Scientist: The target is a metallophosphoesterase from Sulfurihydrogenibium, possibly a single domain of it: MRIVFISDLHSNIYAVEALKKDLKKRSVDKIICLGDIVGYGANPVEVVEWVKENCDLSLRGNHDTLVSNAEPIDMHNPYTLKAAFYNSEVLEDKHKEFLRSLEKDYEDDEMVLTHDEPCIPGSMI

The starting nanobody is: QVQLQESGGGLVQAGGSLRLSCAASGTIVSRNLMGWYRQAPGKERELVAGILPSGGTSYADSVKGRFTISRDNAKNTVYLQMNSLKPEDTAVYYCAVEEFTDPEDFDFLSYWGQGTQVTVSS

Numbering runs straight along each chain, with no antibody scheme. Where is the site?

Colleague: CDR1 and CDR3 meet a target helix bearing Lys82, Phe85 and Tyr86. CDR2 reaches the same helix and the target's Leu66, and pairs backbone to backbone with a strand at Ile73. Every structure and outcome here comes from computer prediction, with nothing measured at the bench.

Scientist: Step one is S54G/S58R/F106I. Ser54 makes a backbone hydrogen bond with the target's Asn69, Ser58 bonds to the backbone of its Ile73 and Met75, and Phe106 rests on its Tyr86.

Colleague: Predicted affinity falls sharply, and no reliable pose emerges. Arginine may be too long to fit beside the strand, though any of the three changes could be responsible.

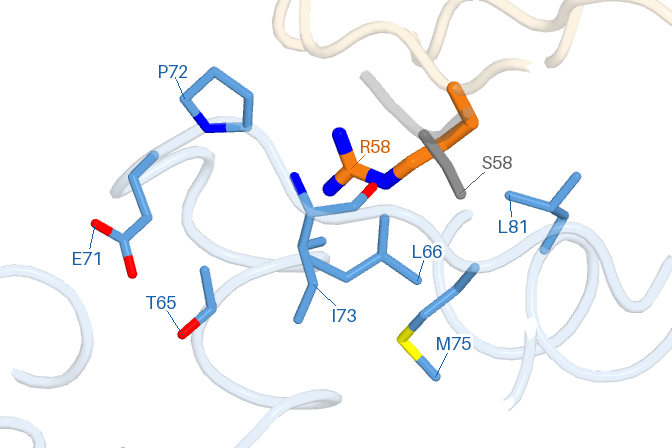
S58R near target Leu66, Ile73 and Met75, with the old side chain gray, the new one orange and target residues blue. The close-ups each come from a single predicted structure, whose polar contacts are dashed; the text counts only contacts that most of the models share.

Scientist: Back at the start, what about L33M/L52Y? Leu33 lies against the target's Leu81, Lys82 and Phe85, and Leu52 against its Leu66, Ala84 and Phe85.

Colleague: That variant is far less likely to bind, by the model, which cannot place it with confidence. The leucines flank the target's Phe85, and a flexible methionine or bulky tyrosine may spoil that fit.

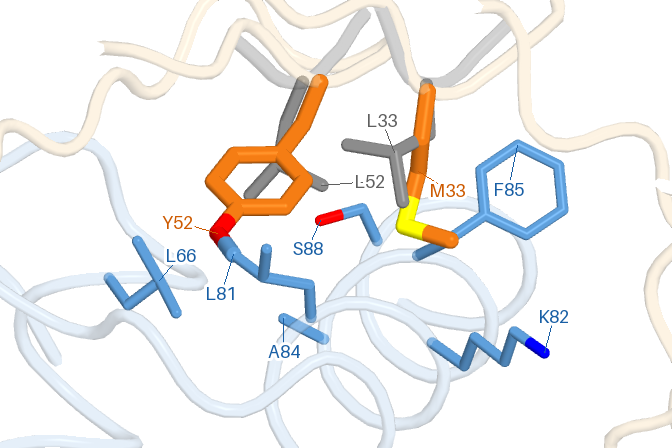
L52Y and L33M around target Leu66, Leu81, Ala84 and Phe85.

Scientist: And F100V/F106Y? Phe100 covers the target's Phe85, Tyr86 and Glu89, while Phe106 meets Tyr86.

Colleague: The pair is disfavored by the calculation. The pose is uncertain, so contacts offer no explanation.

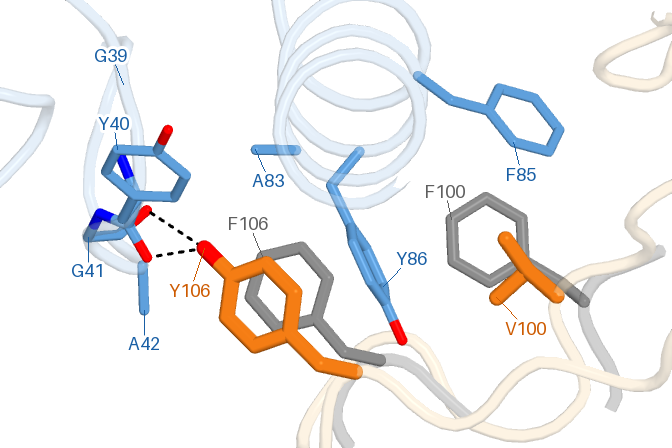
F106Y and F100V near target Tyr40, Phe85 and Tyr86.

Scientist: Next is L52F/T57V/P103A. Leu52 sits in the target's Leu66, Ala84 and Phe85 patch, Thr57 pairs with its Ile73 backbone, and Pro103 grazes its Tyr86.

Colleague: This is expected to reduce affinity. Phe52 keeps the patch and adds the target's Leu81, and Ala103 still grazes Tyr86, but Val57 loses the backbone bond. Perhaps the larger ring nudges CDR2 away from the strand, or valine suits that spot less well.

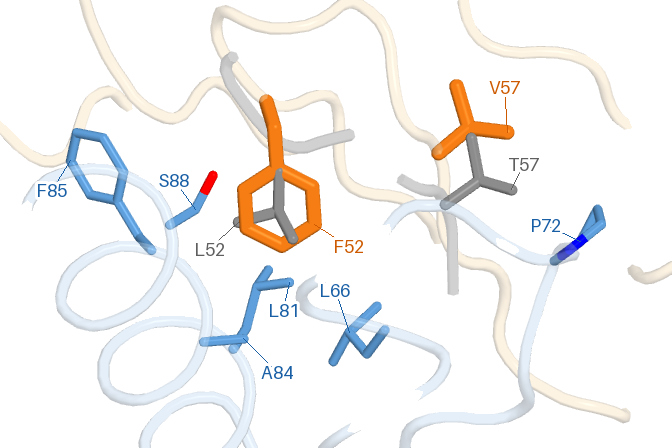
L52F and T57V near target Leu66, Pro72, Leu81 and Phe85.

Scientist: How does Y59K/F100L/F108L fare? Tyr59 contacts the target's Pro72 and pairs with its Ile73 backbone. Phe100 spans the target's Phe85, Tyr86 and Glu89, and Phe108 its Lys82 and Phe85.

Colleague: Predicted affinity is about level, so the starting sequence remains the working design. Both leucines keep the contacts of the rings they replace, suggesting that neither position needs to be aromatic. Lys59 loses the pairing and only skims the target's Asp74 to His76.

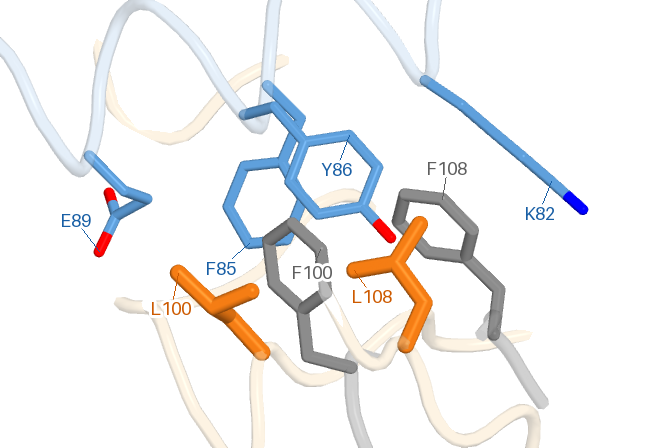
F100L and F108L beside target Lys82, Phe85, Tyr86 and Glu89.

Scientist: Consider E98I/F108E/S110E. All three surround the target's Lys82: Glu98 forms a salt bridge, Phe108 leans on it and on Phe85, and Ser110 brushes it.

Colleague: The calculation strongly disfavors this, and gives no dependable pose. Two new acids apparently cannot make up for removing the original salt bridge and a hydrophobic contact.

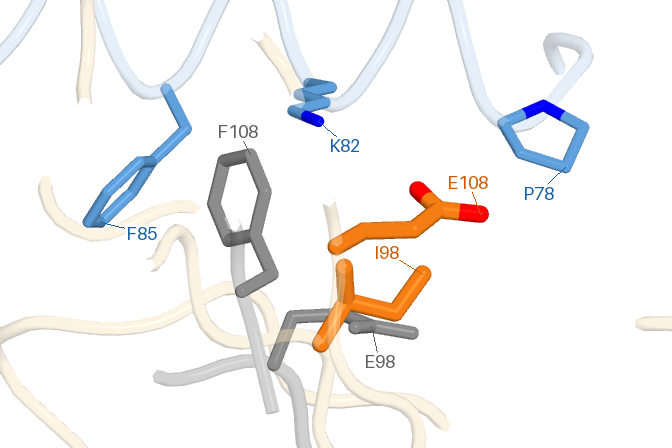
F108E and E98I near target Pro78, Lys82 and Phe85.

Scientist: What of S54T/S58W/E98W? The serines hydrogen-bond to the target's Asn69 and its strand, and Glu98 pairs with its Lys82.

Colleague: Predicted affinity drops steeply, with no trustworthy placement. One tryptophan probably crowds the strand, and the other removes the charge facing Lys82. The threonine can't be judged in that company.

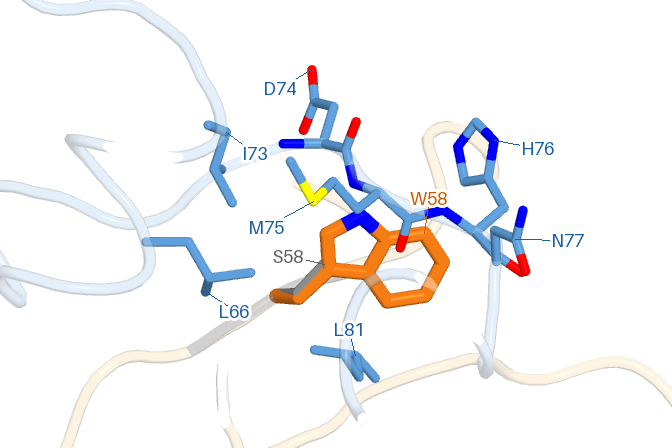
S58W, laid onto the earlier design's pose, near target Leu66, Ile73, Met75 and Leu81.

Scientist: Then S58A/Y59M. Ser58 bonds to the target's Ile73 and Met75 backbone, and Tyr59 has its Pro72 contact and Ile73 pairing.

Colleague: This one is more likely to bind, by the model, and becomes the working design. Ala58 nestles against the target's Ile73 and Met75, Met59 makes backbone bonds with both, and the nanobody's Leu47 now reaches Met75. A small nonpolar residue at 58 may let the strands pair more closely, though the two changes share the credit.

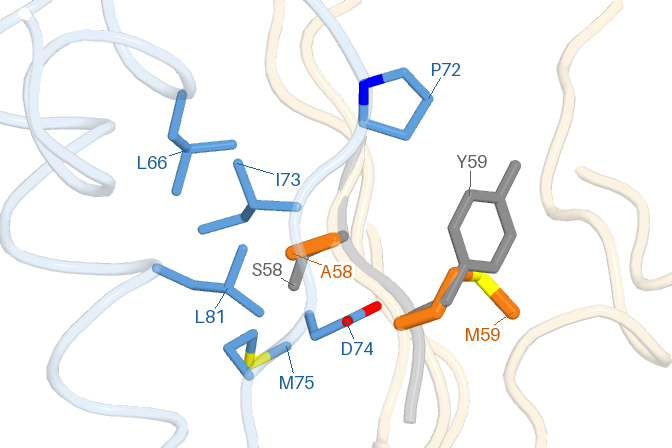
S58A and Y59M along target Pro72, Ile73, Asp74 and Met75.

Scientist: On that design, take E98D/D107E/L109I. Glu98 holds the bridge to the target's Lys82, while Asp107 and Leu109 have no lasting contact.

Colleague: Predicted affinity rises, and all three changes carry forward. Asp98 keeps the bridge, Glu107 lies against the target's Tyr79 and hydrogen-bonds to it, and Ile109 stays clear. CDR3 rearranges: Pro103 takes over the target's Tyr86 from Phe106, and Phe108 stops resting on Lys82 and Phe85. Glutamate's extra reach plausibly helps at 107.

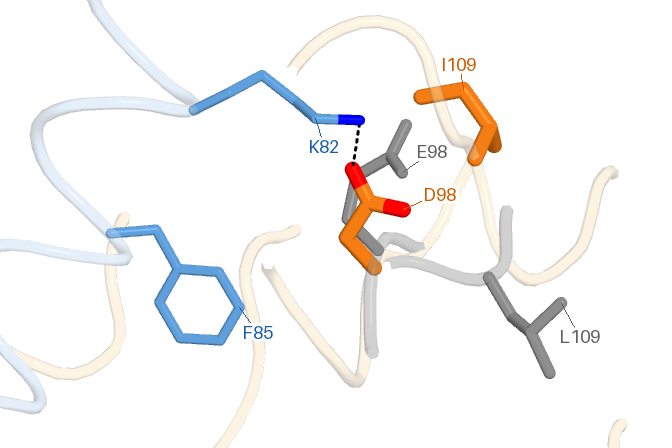
E98D and L109I with target Lys82 and Phe85.

Scientist: What happens with F100D/P103V/I109F? Phe100 now only brushes the target's Phe85, Pro103 sits on its Tyr86, and Ile109 has no stable partner.

Colleague: The calculation shows no real preference, so the working design stays. Asp100 makes a backbone hydrogen bond with the target's Lys82, while the nanobody's Phe108 loses one. Val103 keeps Tyr86, and Phe109 remains out of contact. With so little touching at 100, its ring seems dispensable here.

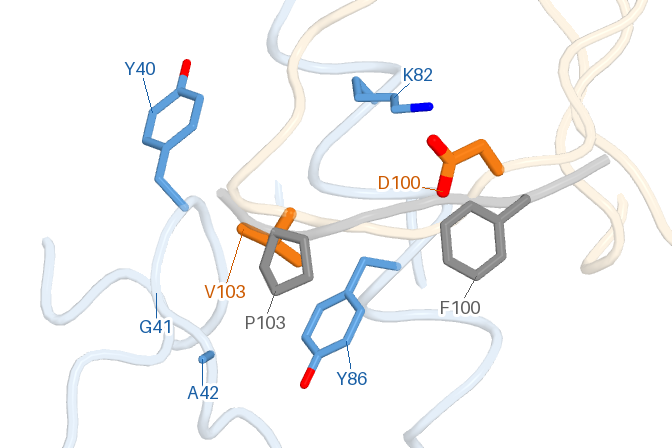
P103V and F100D near target Tyr40, Lys82 and Tyr86.

Scientist: How about L52R/D98G? Leu52 occupies the target's Leu66, Ala84 and Phe85 patch, and Asp98 bridges to its Lys82.

Colleague: That is expected to reduce affinity greatly, and the model settles on no clear pose. It puts a charge into a greasy patch and deletes a salt bridge; either could be enough.

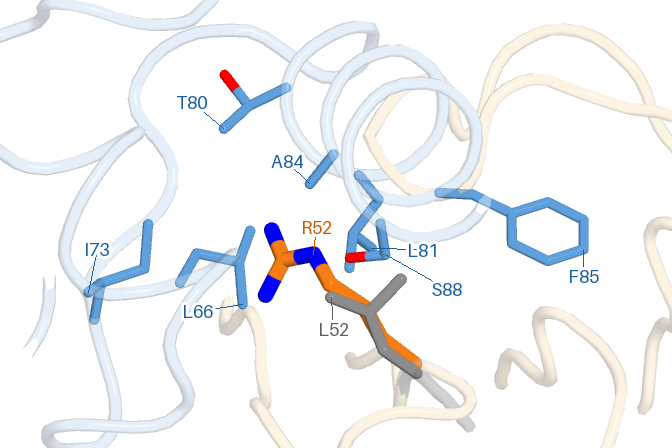
L52R, laid onto the earlier design's pose, among target Leu66, Leu81, Ala84 and Phe85.

Scientist: And D98R/E107L? Those acids engage the target's Lys82 and Tyr79, respectively.

Colleague: The design becomes much less likely to bind, by the model, and its placement is unreliable. Arginine would probably repel Lys82, and leucine's side chain cannot hydrogen-bond to Tyr79.

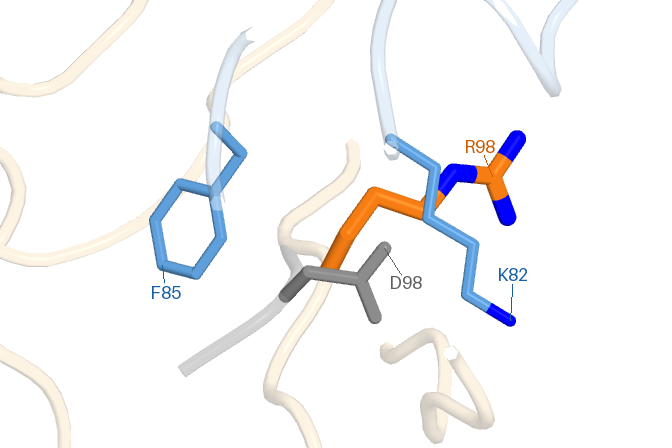
D98R beside target Lys82 and Phe85.

Scientist: Now L52I/S54T. Leu52 contacts the target's Leu66, Ala84 and Phe85, and Ser54 has its backbone bond with the target's Asn69.

Colleague: The pair is expected to enhance affinity and joins the working design. Ile52 keeps the same three partners. Thr54 retains Asn69, hydrogen-bonds to the target's Val67 backbone, and touches Val67 and Lys96. Threonine offers a methyl for packing alongside its hydroxyl, which may explain the gain. It also suggests the tryptophans were the trouble in step seven.

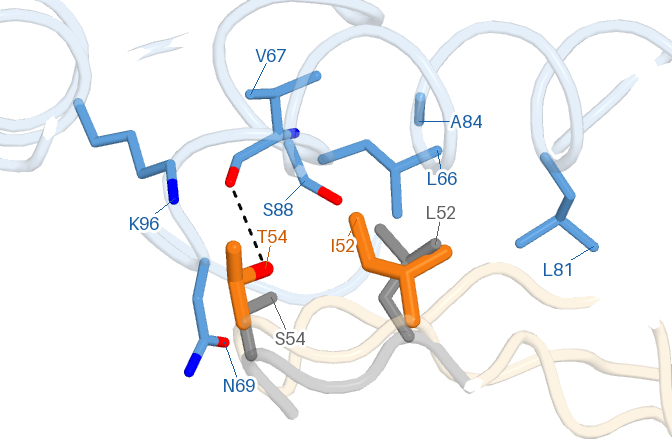
L52I and S54T near target Leu66, Val67, Asn69 and Lys96.

Scientist: From there, I52L/D98S/F106H? Ile52 fills its patch, Asp98 bridges to the target's Lys82, and Phe106 now lies on the target's Tyr79, Lys82 and Ala83.

Colleague: Predicted affinity falls. Leu52 makes the same contacts as isoleucine, but Ser98 loses the bridge and His106 moves to the target's Ala42 and Tyr86. Giving up both contacts with Lys82 is the likelier cause.

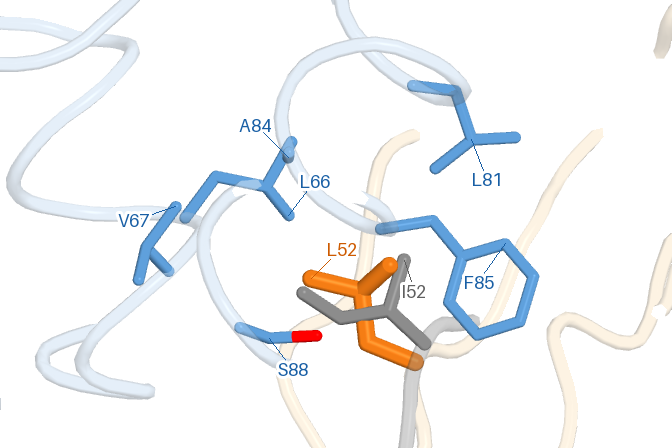
I52L among target Leu66, Leu81, Ala84 and Phe85.

Scientist: What about I51F/P103I? Ile51 just reaches the target's Leu81, and Pro103 rests on its Tyr86.

Colleague: It is heavily disfavored by the calculation. Phe51 has no persistent target contact, while Ile103 touches Tyr86 and Glu89. The nanobody's Phe100 and Phe106 gain helix contacts, but Asp98 loses its bridge and Thr101 leaves the target's Phe85. Valine at 103 was tolerated in step ten, so the bulk at 51 may be disturbing the nanobody itself, though that is uncertain.

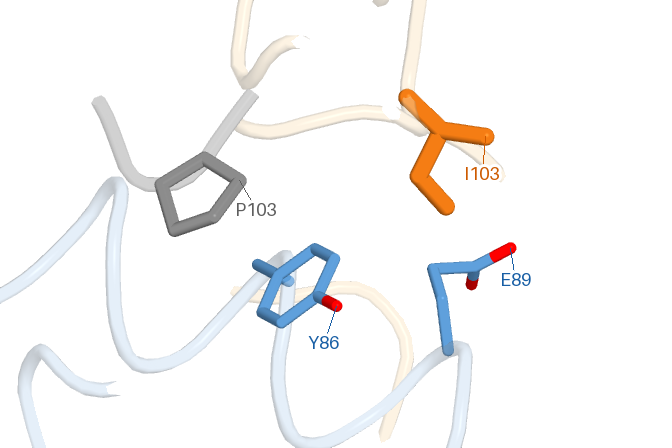
P103I beside target Tyr86 and Glu89, with the old binder laid onto the new pose.

Scientist: Take G55L/E99P/F100L. Gly55 skims the target's Asn69, and Glu99 and Phe100 hardly reach its Phe85.

Colleague: By the model, that is less likely to bind. Leu55 meets the target's Val67, Ala84 and Ser88, Leu100 meets its Phe85, Tyr86 and Glu89, and Pro99 stays peripheral. But the pose moves: Ile52 loses Leu66 and Ala84, and Thr54 its bond to Val67. Leu55 may be displacing its neighbors, or proline may be reshaping CDR3.

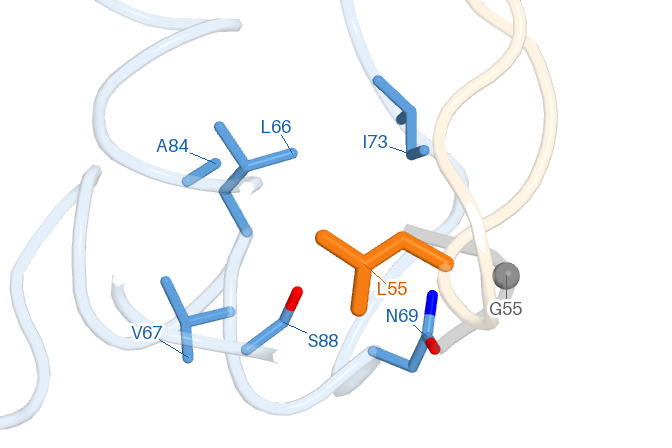
G55L near target Leu66, Val67, Ala84 and Ser88.

Scientist: And N32L/L33F/G56I? Asn32 grazes the target's Phe85, Leu33 contacts its Leu81, Lys82 and Phe85, and Gly56 lightly touches its Leu66 and Asn69.

Colleague: Predicted affinity falls a long way. Leu32 remains marginal, Phe33 loses Leu81, and Ile56 presses on Leu66 and Leu81. The nanobody shifts, pulling Ile52 off the target's Leu66 and Ala84, and Leu47 off its Met75. The added bulk probably has no room in the earlier pose.

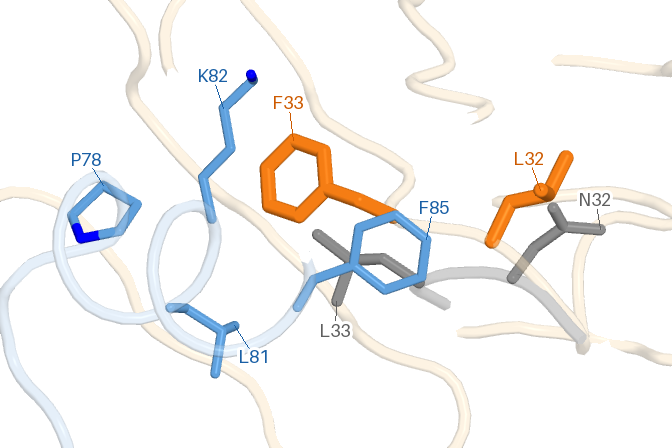
L33F and N32L near target Leu81, Lys82 and Phe85.

Scientist: Which design comes out best overall?

Colleague: The one from step thirteen, carrying L52I/S54T/S58A/Y59M/E98D/D107E/L109I. Its interface is confidently modelled, and its predicted affinity is far above that of the start: QVQLQESGGGLVQAGGSLRLSCAASGTIVSRNLMGWYRQAPGKERELVAGIIPTGGTAMADSVKGRFTISRDNAKNTVYLQMNSLKPEDTAVYYCAVDEFTDPEDFEFISYWGQGTQVTVSS

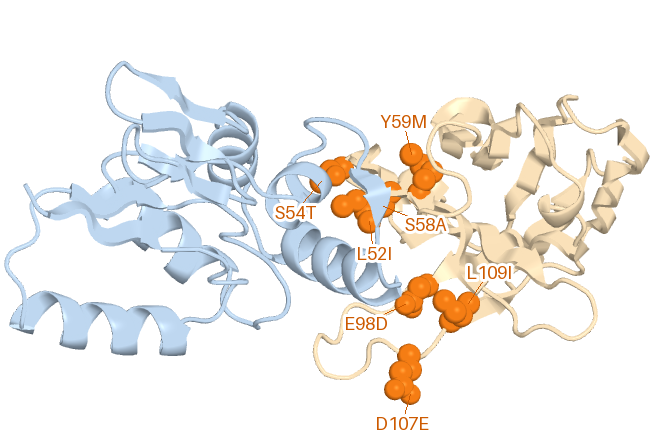
The whole final complex, with the target pale blue, the binder pale orange and side chains that differ from the start as orange spheres.

Scientist: So what does this target want from a binder?

Colleague: The predictions favor moderate-sized aliphatic residues around the target's Leu66, Leu81 and Phe85: leucine at nanobody position 33, and isoleucine or leucine at 52. They favor threonine at 54 beside the target's Val67, and backbone pairing from 57 and 59 to its Ile73 to Met75 strand, with a small alanine at 58.

In CDR3 they favor an acid at 98 facing the target's Lys82; every variant without one scores lower in predicted affinity. Glutamate at 107 and phenylalanine at 106 suit the target's Tyr79, while Thr101 and Pro103 cover its Tyr86. Positions 100 and 109 look more forgiving.

They disfavor designs with large side chains at 58, aromatics or arginine at 52, phenylalanine at 33 or 51, or bulk replacing Gly55 or Gly56. Since the changes come in groups, these are inferences, but in these models new contacts tend not to pay when they dislodge the CDR2 packing or the salt bridge to Lys82.